User: The target is a reverse transcriptase RNase H-like domain-containing protein from lamiids: MKPPVLVAPVPGRPLILYVAAQERSIGILFAQKNDEGKENALYYLSRTMMPNELKYSPIEKLCLALIFSIQKLKHYFQSHSIHLVSKANPLKYVMEKPVL
The starting nanobody is: EVQLVESGGGLVQPGGSLRLSCAASDYTSSIYAMGWYRQAPGKGREFVAAIDRGGNTFYADSVKGRFTISRDNSKNTVYLQMNSLRAEDTAVYYCAAGENGWGLFKYWGQGTQVTVSS
Where do they meet?

Expert: Mainly along target strands spanning Tyr18–Ala21, Ser25–Leu29 and Lys38–Ser46. All structures and binding outcomes here are computed, with no measurement behind them. Numbering is sequential along each chain. Substituted residues are always the nanobody's, and the partners they touch are the target's.

User: What does N56S+F58Y+G98V+N100G do? Asn56 hydrogen-bonds to Ala21, Gln22 and Ser25, Phe58 covers Tyr18, Ala20 and Gly27–Leu29, Gly98 grazes Tyr44, and Asn100's backbone bonds to it.

Expert: The mutant ranks far worse, with no reliable placement. Serine may be too short for Asn56's bonds, but no substitution is isolated.

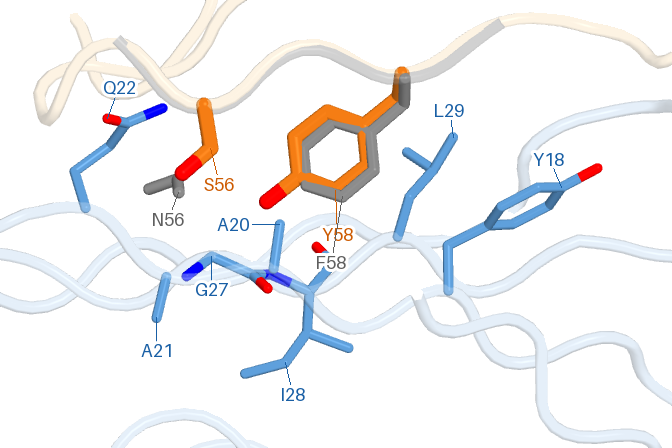
F58Y and N56S overlaid on the incumbent's pose near target Tyr18, Ala21 and Leu29, with old side chains gray, new ones orange and target residues blue. The close-ups each come from a single predicted structure, whose polar contacts are dashed; the description keeps to bonds found in a majority of the models.

User: And A33S+N56S+L104I? Besides Asn56's bonds, Ala33 rests on Tyr44, and Leu104 on Leu6 and Tyr43.

Expert: The modelled interface deteriorates sharply, leaving the docking uncertain. N56S is again a suspect.

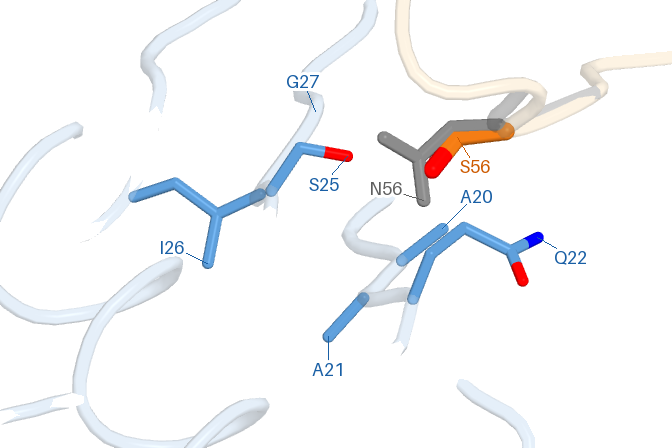
N56S overlaid near target Ala21, Gln22 and Ser25.

User: D52N+R53W+G101Q? Asp52 and Gly101's backbone hydrogen-bond to Ser46, which Arg53 brushes.

Expert: Binding is much less likely, by the model. No dependable pose emerges, though added bulk might crowd Ser46.

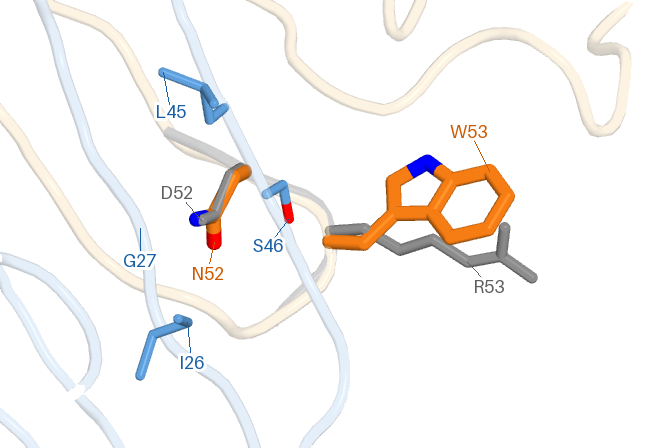
D52N and R53W overlaid near target Leu45 and Ser46.

User: G54N+F58Y+G98M? Gly54's backbone bonds to Ser25, Phe58 covers the Tyr18–Leu29 patch, and Gly98 skims Tyr44.

Expert: It ranks far worse and lacks a trustworthy pose. Either glycine may occupy a spot with little room.

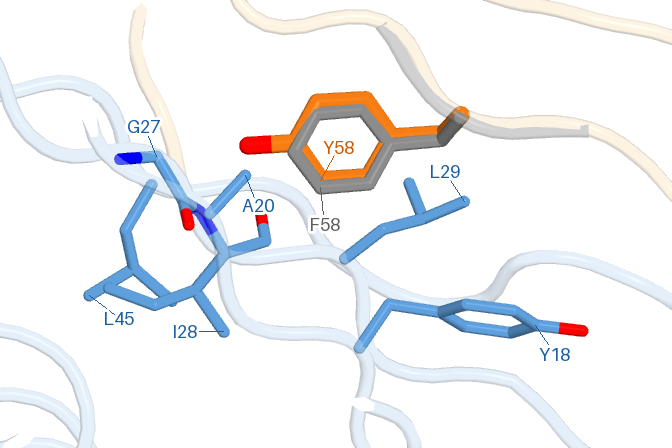
F58Y overlaid near target Tyr18 and Leu29.

User: G98I+G101T? These glycines respectively graze Tyr44 and pair with Ser46's backbone.

Expert: The pair is predicted to be very harmful, with docking unresolved. Branched side chains could restrict CDR3's shape.

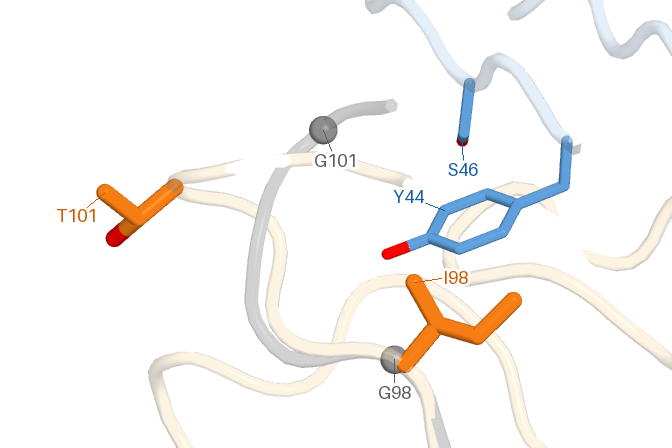
G101T and G98I overlaid near target Tyr44 and Ser46.

User: G98I+G103V+L104K? Gly98 skims Tyr44, Gly103 pairs with its backbone, and Leu104 contacts Leu6 and Tyr43.

Expert: This ranks worse, without a credible pose. Valine may disturb the backbone pairing.

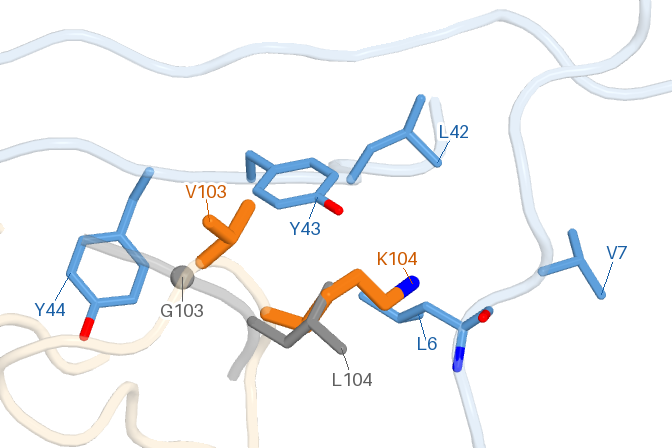
G103V and L104K overlaid near target Leu6, Tyr43 and Tyr44.

User: Y32I+G54L+F58D+E99Q? Tyr32 and Glu99 brush Tyr44, Gly54 bonds to Ser25, and Phe58 fills its patch.

Expert: The modelled interface deteriorates severely, and placement is uncertain. Aspartate probably suits that largely nonpolar patch poorly.

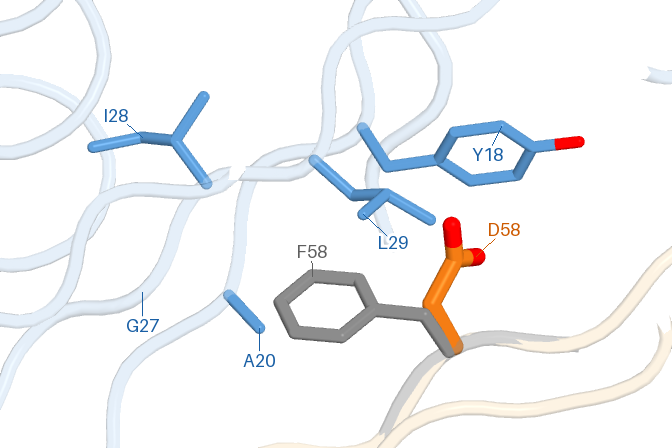
F58D overlaid near target Tyr18, Ala20 and Leu29.

User: What about G54D+F58L, at that same Ser25 bond and patch?

Expert: It ranks far worse, with no convincing pose. Leucine may not replace a flat ring, or position 54 may need glycine.

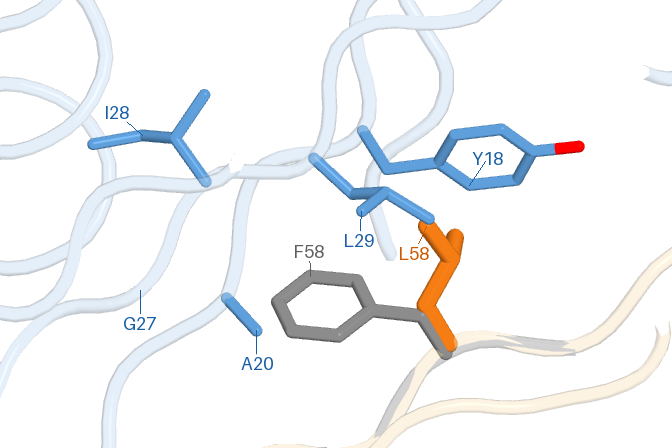
F58L overlaid near target Tyr18, Gly27 and Leu29.

User: Y32H+G55L+G101D+W102G? Tyr32 grazes Tyr44 and Ser46, the backbones of Gly55 and Gly101 bond to Gln22 and Ser46 respectively, and Trp102 leans on Leu45 and Lys72.

Expert: The modelled interface improves, making this the incumbent. Both backbone bonds persist, His32 skims Tyr44, and Gly102 only brushes Tyr43–Leu45. Tryptophan's packing seems dispensable, but the contacts don't explain the gain.

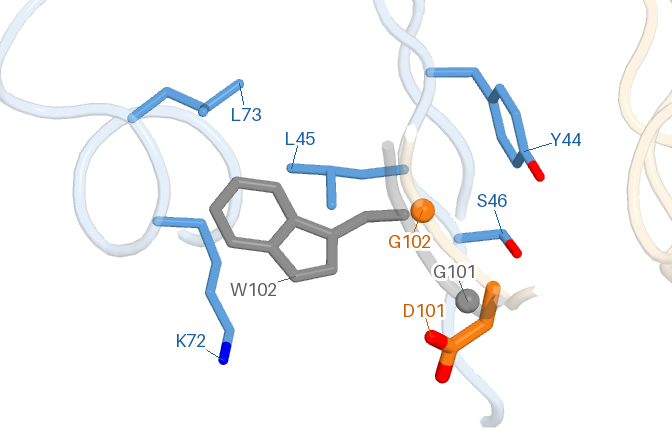
W102G and G101D near target Leu45, Ser46 and Lys72.

User: L55P+N56Q+G103Q? Leu55's backbone bonds to Gln22, Asn56 to Ala21, Gln22 and Ser25, and Gly103 to Tyr44.

Expert: By the model, this is far less likely to bind. Pro55 keeps its bond, but Gln56 retains hydrogen bonding only to Ser25, and Gln103 loses the Tyr44 pairing. Nanobody Gly54 and Asn100 also lose bonds, suggesting both loops shift.

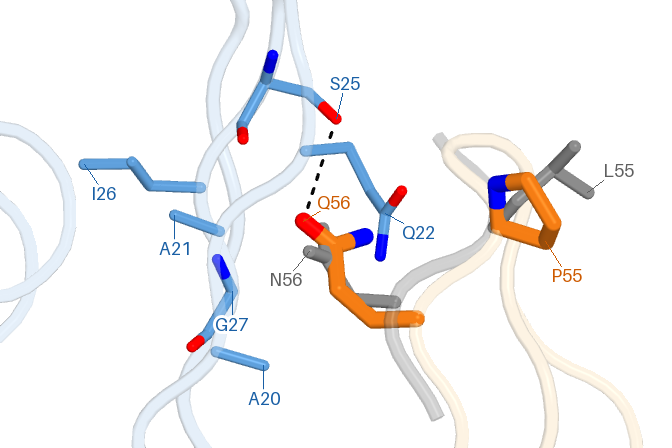
N56Q and L55P near target Ala21, Gln22 and Ser25.

User: F58L+N100Y+D101W+F105Y? Phe58 covers its patch, Asn100 and Phe105 engage Tyr44, and Asp101 pairs with Ser46.

Expert: The mutant ranks far below the incumbent and cannot be placed reliably. Losing Phe58's ring or enlarging CDR3 could be responsible.

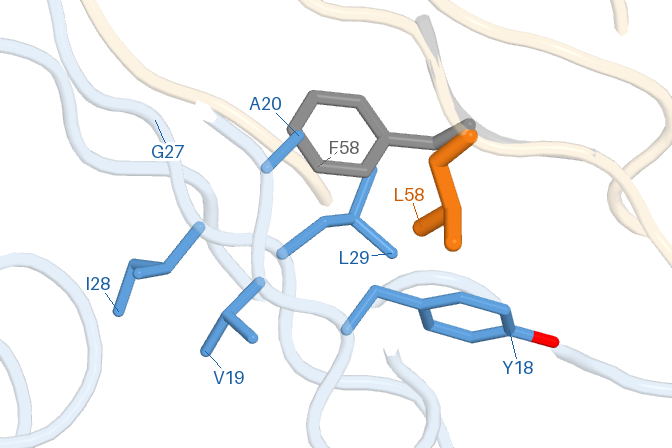
F58L overlaid near target Tyr18, Val19 and Leu29.

User: G98S+D101Y? Gly98 grazes Tyr44, and Asp101 pairs with Ser46.

Expert: It ranks worse, although both contacts survive. Nanobody His32 and Asp52 gain bonds to Tyr44, while Gly54 loses its Ser25 bond, hinting at an unfavorable shift.

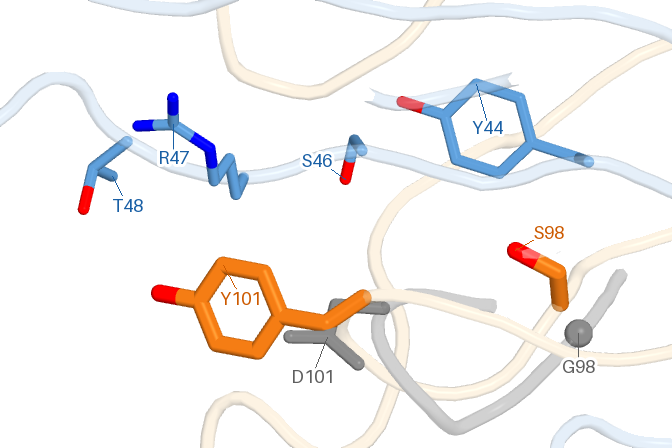
D101Y and G98S near target Tyr44 and Ser46.

User: A50E+G102N? Ala50 just reaches Leu29, and Gly102 brushes Tyr43–Leu45.

Expert: The prediction is strongly harmful, with no settled pose. Burying glutamate beside Leu29 is a plausible cost.

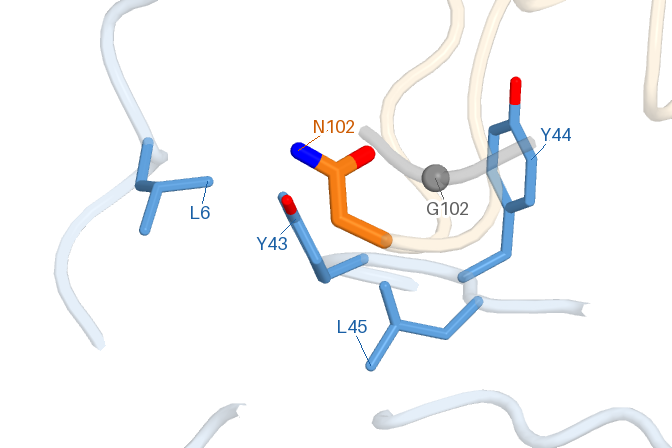
G102N overlaid near target Tyr43, Tyr44 and Leu45.

User: F58Y+E99A+G103A+L104V? Phe58 covers its patch, Glu99 grazes Tyr44, Gly103 pairs with it, and Leu104 contacts Leu6.

Expert: This ranks far worse. Tyr58 adds a bond to Ile28's backbone and Val104 reaches Leu42, but Ala103 no longer pairs backbone to backbone with Tyr44, nor nanobody Asp101 with Ser46. Those losses may outweigh the additions.

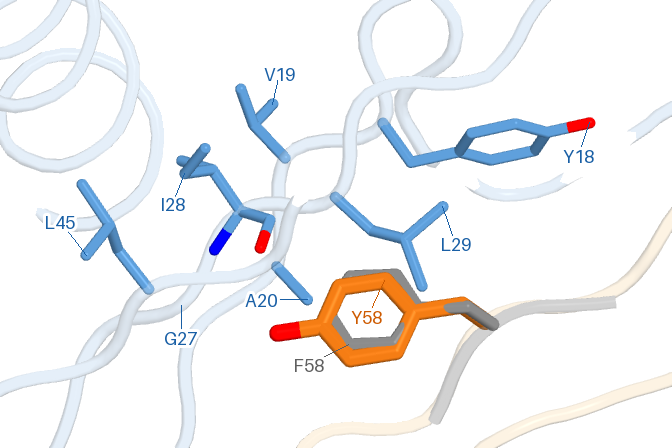
F58Y near target Tyr18, Ile28 and Leu29.

User: L55N+N56Y+Y59I+D101W? The backbones of Leu55, Tyr59 and Asp101 bond to Gln22, Tyr18 and Ser46 respectively, and Asn56 holds its network.

Expert: Predicted binding becomes much less likely, and the pose is doubtful. Tyrosine may be too large for Asn56's niche.

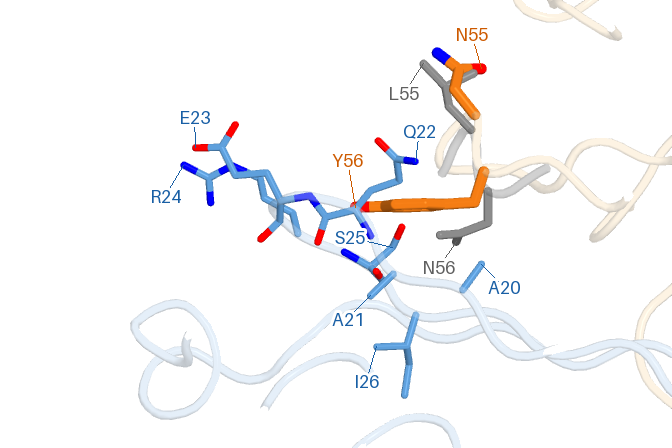
N56Y and L55N overlaid near target Ala21, Gln22 and Ser25.

User: D52L+L55G+L104P? Asp52 rests against Ser46, Leu55 bonds to Gln22, and Leu104 contacts Leu6.

Expert: It ranks better and becomes the incumbent. Leu52 lies against Tyr44, Pro104 keeps Leu6, and the restored Gly55 merely grazes Gln22. Nanobody His32 now packs against Ser46, and Asn56 against Gln22. Leucine beside an aromatic ring may help, though nothing isolates it.

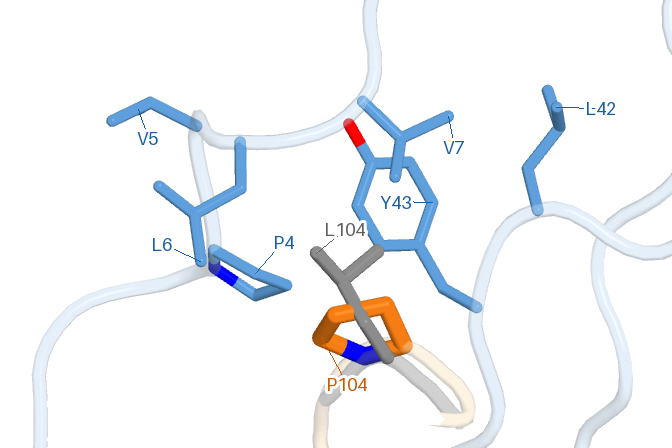
L104P near target Leu6 and Tyr43.

User: F58W+E99F+N100Y? Phe58's patch now includes Val19, Glu99 skims Tyr44, and Asn100's backbone bonds to it.

Expert: The modelled interface deteriorates. Phe99 and Tyr100 both make backbone bonds to Tyr44, and nanobody Glu46 gains a salt bridge to Lys38. However, Trp58 loses Val19 and Asn56 loses Gly27, so the larger ring may fit less snugly.

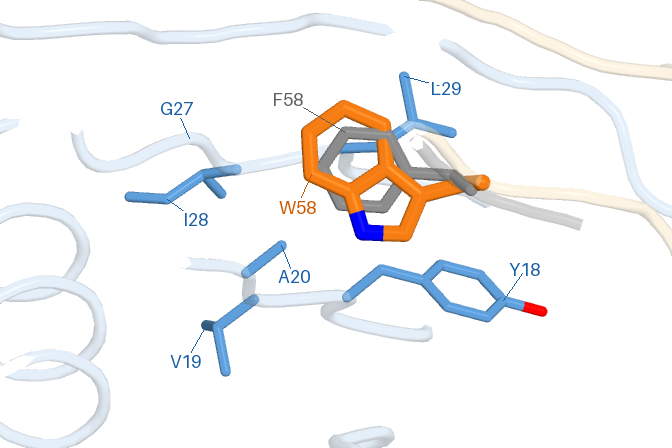
F58W near target Val19, Gly27 and Leu29.

User: Y59F+P104T? Tyr59 now only grazes Tyr18, and Pro104 rests on Leu6.

Expert: The pair is predicted to be helpful and is kept. Phe59 still grazes Tyr18, Thr104 leaves Leu6 to brush Leu42–Tyr44, and nanobody Asp61 regains a backbone bond to Glu39. These contacts don't clearly explain the gain.

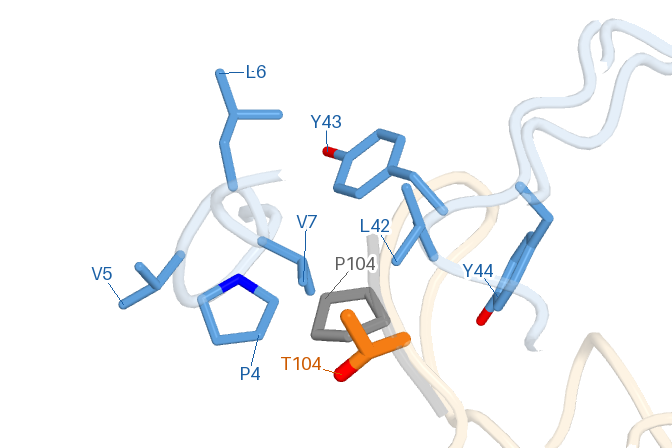
P104T near target Leu6, Leu42 and Tyr44.

User: Which design ranks best overall?

Expert: That one, carrying Y32H+D52L+Y59F+G101D+W102G+L104T. It ranks far better than the start, with a confidently predicted interface: EVQLVESGGGLVQPGGSLRLSCAASDYTSSIHAMGWYRQAPGKGREFVAAILRGGNTFFADSVKGRFTISRDNSKNTVYLQMNSLRAEDTAVYYCAAGENDGGTFKYWGQGTQVTVSS

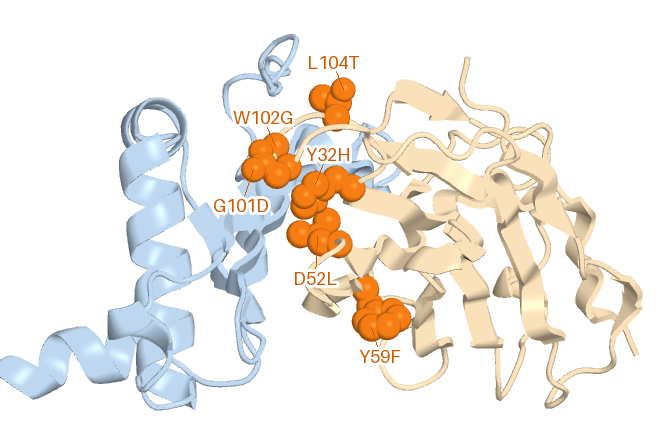
The final complex, target pale blue and nanobody pale orange, with changed side chains as orange spheres.

User: What does this target want from a binder?

Expert: The predictions favor Asn56's short amide bonding to target Ala21, Gln22 and Ser25, and Phe58's flat ring across target Tyr18–Ala20 and Gly27–Leu29. Nonpolar Ala33, Leu52 and Phe105 surround target Tyr44, while the backbones of Gly103 and Asp101 pair with target Tyr44 and Ser46. Framework Tyr37 and Phe47, never varied, engage target Glu39–Ala41.

Large hydrophobic residues appear unnecessary at nanobody positions 102 and 104. The predictions argue against replacing Asn56, Phe58, Gly54, Gly98 or Gly103, or putting aromatics at 101, though those substitutions always come with others, so individual blame remains an inference.